# Tuning a nanobody against a HypC-family chaperone

The target is a HypC/HybG/HupF family hydrogenase formation chaperone from a Geodermatophilaceae bacterium. The modelled binding site combines a short stretch of strand with neighbouring loops, which carry both acidic and hydrophobic side chains.

Target sequence: MCLTVPGQILGLAPDSLGQVALVDVIGVSRRVNVGTLDDEQQVGPGDWILIHMGCALAKIDETEATRLLGSLTPGSHPGSSADPR

Starting nanobody: QVQLQESGGGLVQAGGSLRLSCAASGRTLSDFTMGWFRQAPGKEREFVAAISWSGGITKYVDSVKGRFTISRDNSKNTVYLEMNSLKPEDTAVYYCGASLWRSVLLTSPSYYDYWGQGTQVTVSS

Co-folded model of the target and the binder:
Amino acid sequence: MCLTVPGQILGLAPDSLGQVALVDVIGVSRRVNVGTLDDEQQVGPGDWILIHMGCALAKIDETEATRLLGSLTPGSHPGSSADPR
Amino acid sequence: QVQLQESGGGLVQAGGSLRLSCAASGRTLSDFTMGWFRQAPGKEREFVAAISWSGGITKYVDSVKGRFTISRDNSKNTVYLEMNSLKPEDTAVYYCGASLWRSVLLTSPSYYDYWGQGTQVTVSS
């Protein structure tokens, strides 16, 4: 699936020289190339990124990440009591 | 693996200037965010300044803004801290650090992977 998805940076992958991050993507830890980000895209642990084809496309803020996750995982927020019908 | 060595510390009167250098060996500094930290006796190591791997972005702790300038010279594999208008409260051991994280915003010492041995700066009144 060639979707652009948000992910939250967990840490740097070992021996990647800062080029690869471990990123939480909807509860799954993924390796993501963060060497694609420009210098202005200052990323650290807990920051959100857009991911496309295994590469970081841009840094995004938590509000934008939450909006995008809501569109990808309907009924995932705490107030939902309904199972899919 | 990178080895870092600070130099340029010493005794200086209040209002004076010093320039610290941090020379690297083993690896090029162009892959690291570089930072300066300082530690006064009985205190925690605190952030002073950082510079991005490209040199285009810097960050300073508020107490040194306008007085200290961080810079890098990748051809000499060296980072500098130019300290002007020095005050007695600037007295500390100054440490150069290198981080694999590509963010000057990560100011905790825990984000820095490699350290020098430190150089003493003493500012007398």

All structures and binding effects here are computed from models of the complex, and none is measured. Residues are numbered sequentially along each chain, without an antibody numbering scheme.

Initially, the binder's CDR2 loop gathers around target Asp39, and CDR1 reaches target Leu17. In CDR3, Trp101 lies against the target's Ile9, Gly11, Leu12, Gly44 and Pro45. Every mutation is in the binder, and each design is compared with the running best.

## CDR2 and target Asp39

S54K replaces a serine that touches target Asp39 and hydrogen-bonds to it. Predicted affinity increases, and this design becomes the running best. Lys54 stays against the aspartate with a backbone hydrogen bond, and binder Gly56 gains one too. A positive charge probably suits this acidic loop, although no salt bridge appears.

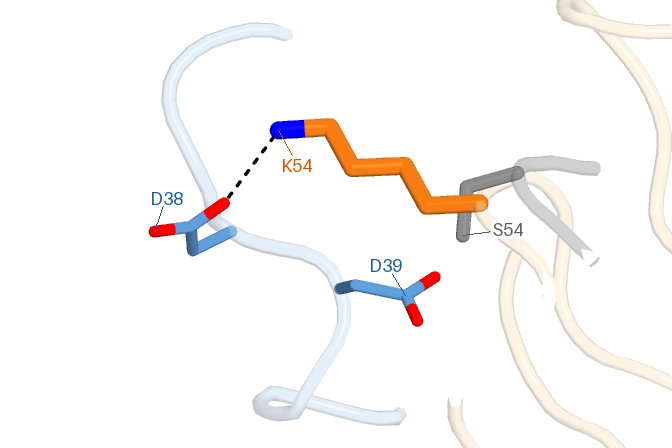
S54K beside target Asp38 and Asp39, with the old side chain gray, the new one orange and target residues blue. Dashes in these pictures mark polar contacts in a single prediction; the discussion ignores those that don't recur across predictions.

G56S adds a side chain to the glycine that now has a backbone hydrogen bond to target Asp39. Predicted binding is essentially unchanged, so the running best stands. Ser56 adds a hydrogen bond to the aspartate, and binder Trp53 and Gly55 gain backbone bonds to it. The contacts do not explain why these bring no benefit.

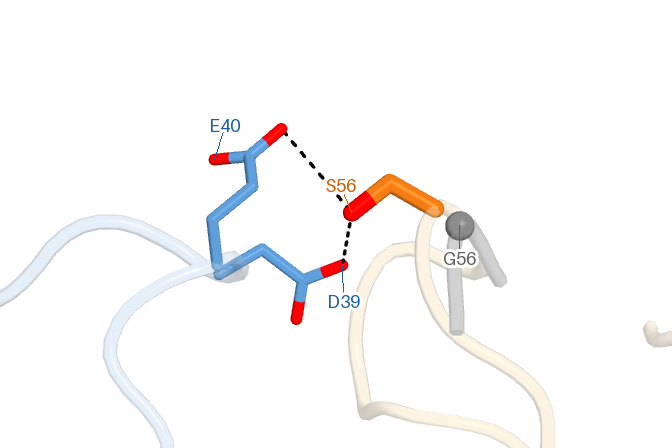
G56S near target Asp39 and Glu40.

W53R exchanges a tryptophan that rests on target Asp39 and hydrogen-bonds to it. The mutation is predicted to be advantageous and is carried forward. Arg53 makes a backbone hydrogen bond to the aspartate, while binder Arg102 settles against target Val34. Both the added positive charge and this CDR3 contact may contribute.

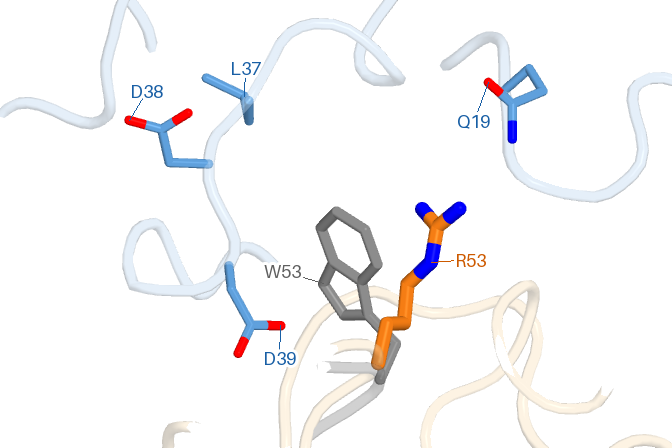
W53R with target Gln19, Leu37, Asp38 and Asp39.

## The target loops bearing Leu17, Asp39 and Gln42

L100D puts an acid in place of the CDR3 leucine that contacts target Leu17. The predicted effect is negative, and leucine stays. Asp100 still touches target Leu17 and also reaches Gly18, but a carboxylate is probably a poor partner for a hydrophobic side chain.

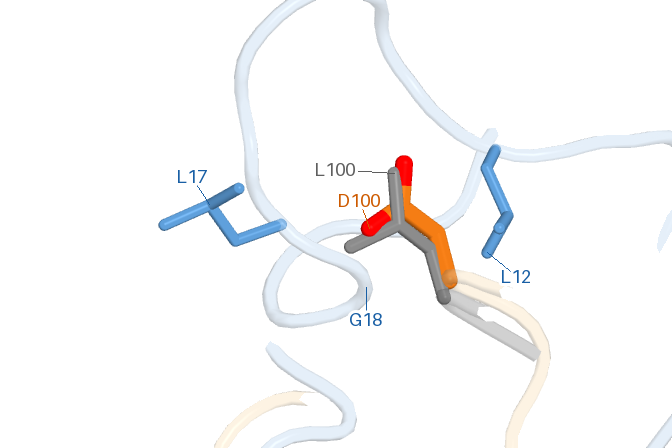
L100D with target Leu12, Leu17 and Gly18.

V104N alters a CDR3 valine joined to target Gln42 by a backbone hydrogen bond. Predicted binding is sharply reduced, and the design is dropped. The model finds no reliable placement for the binder, so new contacts cannot be read. Valine's branched, nonpolar side chain may help shape the loop.

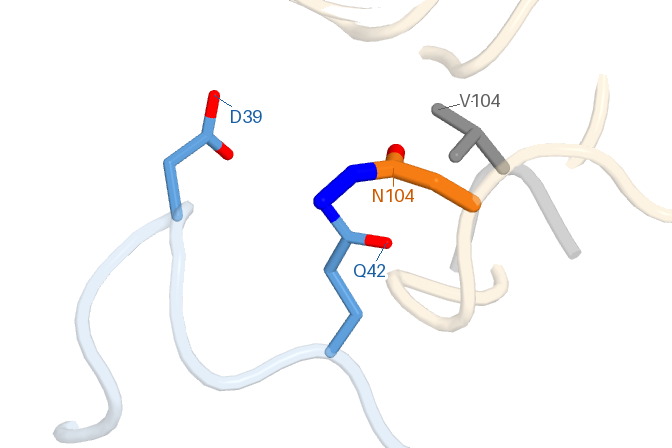
V104N near target Asp39 and Gln42.

S52T adds a methyl group to a CDR2 serine that hydrogen-bonds to target Asp39. This is predicted to weaken binding and is not kept. Thr52 retains the bond and presses against the aspartate, but binder Arg53 and Gly56 lose their backbone bonds to it, and binder Arg102 leaves target Val34. The extra bulk seems to disturb a close fit.

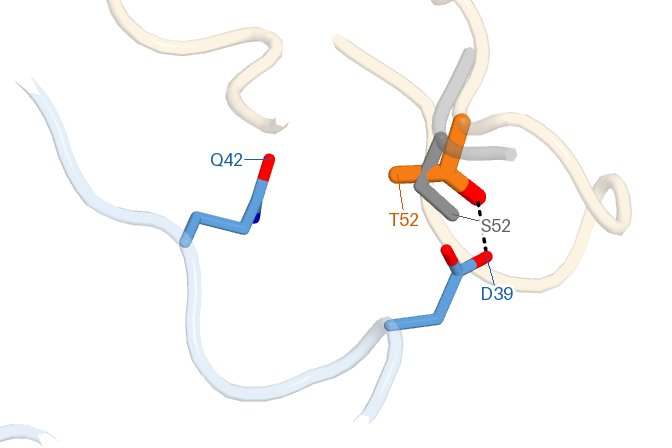
S52T beside target Asp39 and Gln42.

R27M changes the CDR1 arginine lying against target Leu17. The mutation is predicted to be tolerated, without displacing the running best. Met27 makes no lasting contact with the target, suggesting that the original contact contributes little.

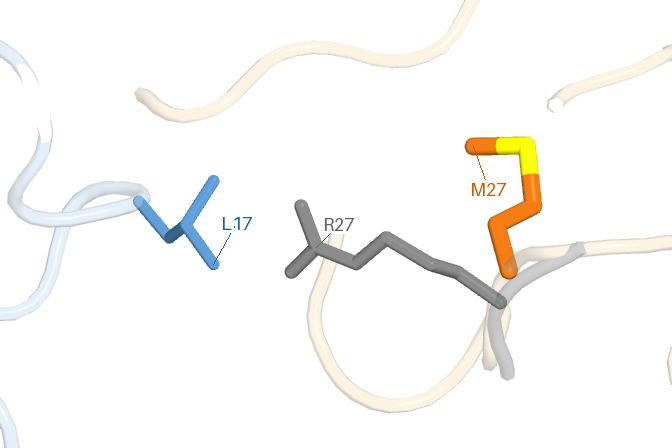
R27M and target Leu17.

V104S swaps the valine that has a backbone bond to target Gln42 for a small polar residue. Predicted affinity decreases steeply, so valine remains. Again the binder cannot be placed with confidence. Two polar replacements of different sizes fare similarly, which points to a need for valine's shape or hydrophobicity.

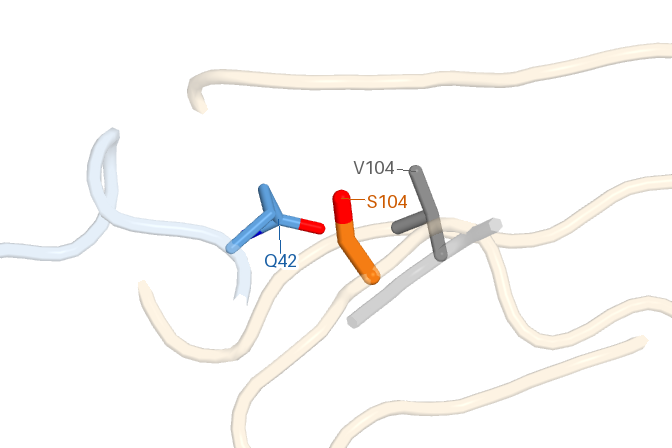
V104S near target Gln42, with the variant superimposed on the earlier design's pose.

R102S shortens a CDR3 arginine that leans on target Val34 and pairs backbone to backbone with target Val43. The change is predicted to be severely damaging and is discarded. No dependable bound arrangement emerges. The long side chain may anchor CDR3 so that the backbones can pair.

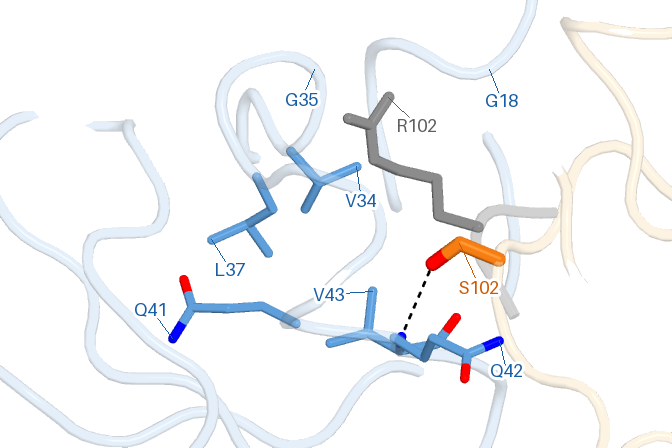
R102S among target residues including Gly18, Val34, Gln42 and Val43.

## The CDR2 turn

R53S removes the arginine that has a backbone hydrogen bond to target Asp39. Predicted binding is reduced, and arginine is retained. Ser53 makes its own hydrogen bond to the aspartate, but binder Arg102 loses contact with target Val34. Of the three residues tried here, only arginine carries a positive charge and comes with that contact, which may explain its advantage.

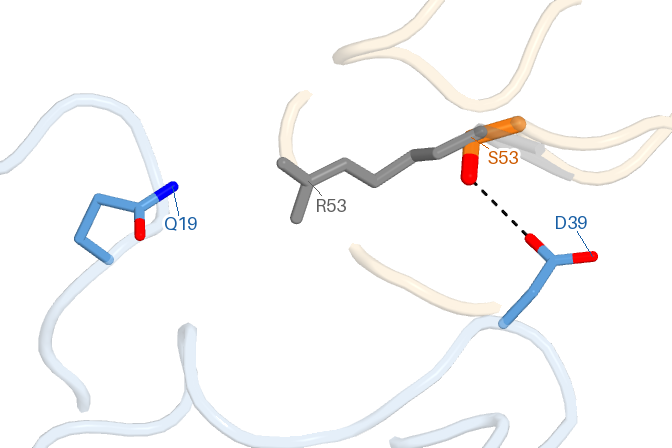
R53S with target Gln19 and Asp39.

G56S again replaces the glycine with a backbone bond to target Asp39, now in a binder containing Arg53. It is predicted to strengthen binding and joins the running best. Ser56 keeps the backbone bond and adds another hydrogen bond to the aspartate, while binder Gly55 gains a backbone bond to it. Similar contacts brought no gain alongside Trp53, so their value appears to depend on the surrounding loop.

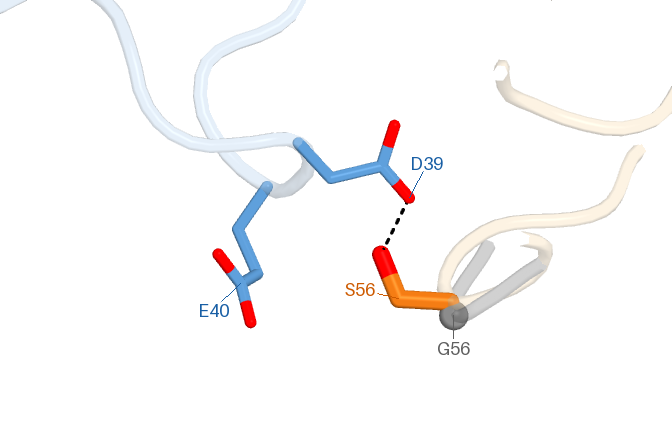
G56S beside target Asp39 and Glu40.

## CDR3 at target Pro45 and Leu17

Y111E substitutes an acid for the tyrosine resting on target Pro45. Predicted affinity decreases, and the design is set aside. Glu111 has no persistent target contact. Aromatic rings often stack well on proline, and losing that pairing is the likely cost.

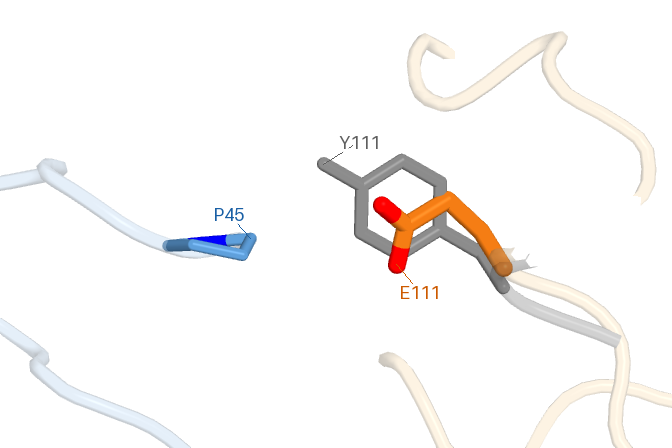
Y111E and target Pro45.

L100R brings a positive charge to the position where leucine meets target Leu17. The mutation is predicted to be damaging and is not adopted. Arg100 still touches that residue, but binder Arg102 comes off target Val34. With both charges disfavored, this spot appears to prefer a nonpolar side chain.

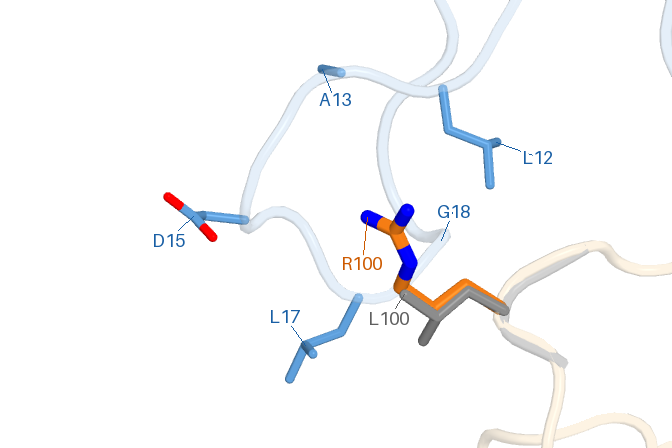
L100R with target Leu12, Ala13, Asp15, Leu17 and Gly18.

Y111Q replaces the tyrosine on target Pro45 with a neutral amide. The predicted effect is strongly negative, and tyrosine stays. Gln111 also fails to hold a target contact, implicating loss of the ring more than charge. The contacts do not explain why glutamine fares worse than glutamate.

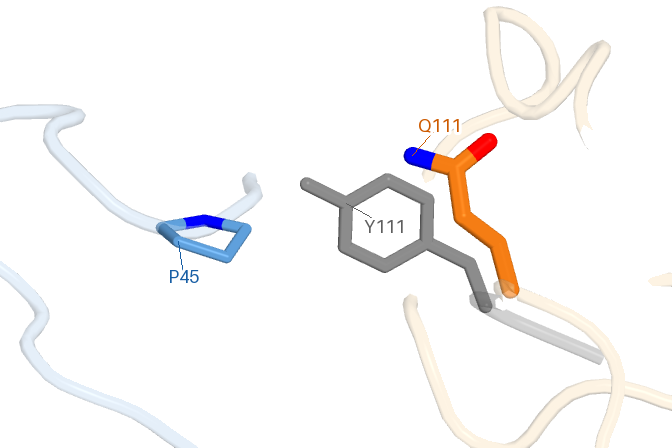
Y111Q and target Pro45.

## Along the target's acidic loop

S103F places a large ring where a CDR3 serine touches target Gln42. Predicted binding is greatly reduced, and the running best stands. Phe103 contacts target Val34, Gly35 and Leu37 and pairs with the backbones of target Gln42 and Val43. Binder Val104 now rests on those last two, and binder Arg53 forms a salt bridge with target Asp39. However, binder Ser52 loses its bond to that aspartate, Lys54 no longer lies against it, and Arg27 leaves target Leu17. The ring probably forces a less favorable fit despite the new contacts.

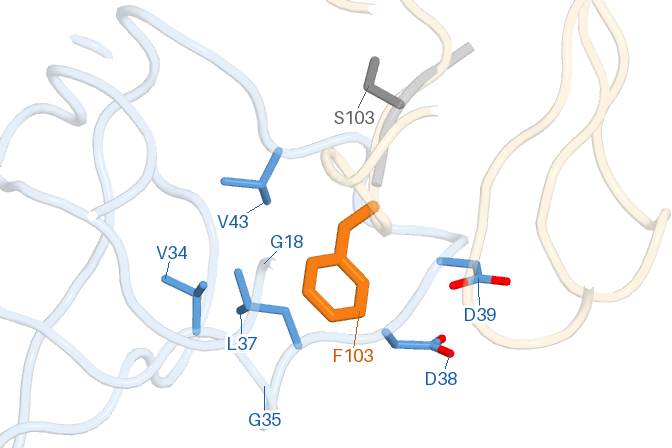
S103F with target residues including Val34, Gly35, Leu37 and Val43, with the old binder superimposed on the new pose.

K54S restores serine in place of the lysine that touches target Asp39 and has a backbone bond to it. The reversal is predicted to weaken binding, so lysine is kept. Ser54 preserves both contacts and adds a hydrogen bond, but binder Gly55 and Ser56 lose their backbone bonds to the aspartate. Lysine may therefore support the turn's shape as well as supply charge.

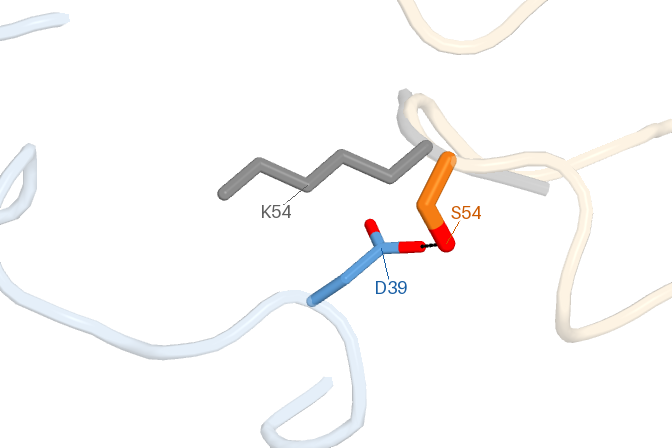
K54S beside target Asp39.

## The whole interface

The best design overall is W53R+S54K+G56S, and its predicted binding is greatly improved over the start.

Final nanobody: QVQLQESGGGLVQAGGSLRLSCAASGRTLSDFTMGWFRQAPGKEREFVAAISRKGSITKYVDSVKGRFTISRDNSKNTVYLEMNSLKPEDTAVYYCGASLWRSVLLTSPSYYDYWGQGTQVTVSS

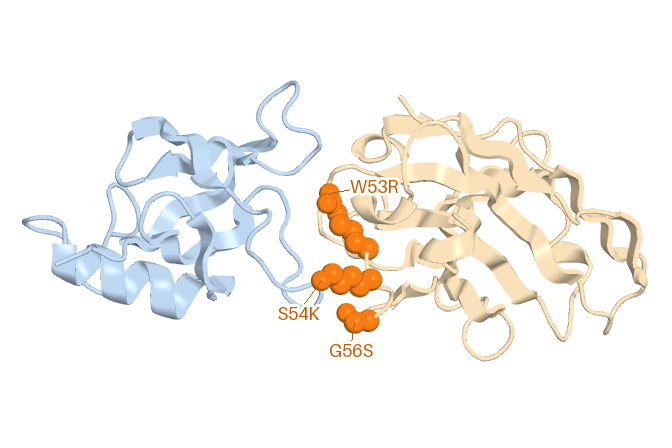
The final complex, with the target pale blue, the binder pale orange and the side chains of W53R+S54K+G56S as orange spheres.

The predictions favor a CDR2 that surrounds target Asp39 with hydrogen bonds, many through the backbone. That means a small serine at 52, the long, positive Arg53 and Lys54, and, in their company, serine at 56.

In CDR3 they favor nonpolar Leu100 against target Leu17, long Arg102 against target Val34, small Ser103 and branched Val104 by target Gln42, and aromatic Tyr111 on target Pro45. Binder Trp101 contacts a broad patch, though no mutation tests it, while Arg27 in CDR1 appears replaceable.

The changes to avoid in the binder are extra bulk at 52 or 103, charge at 100, shortening Arg102, polar side chains at 104 and loss of the ring at 111.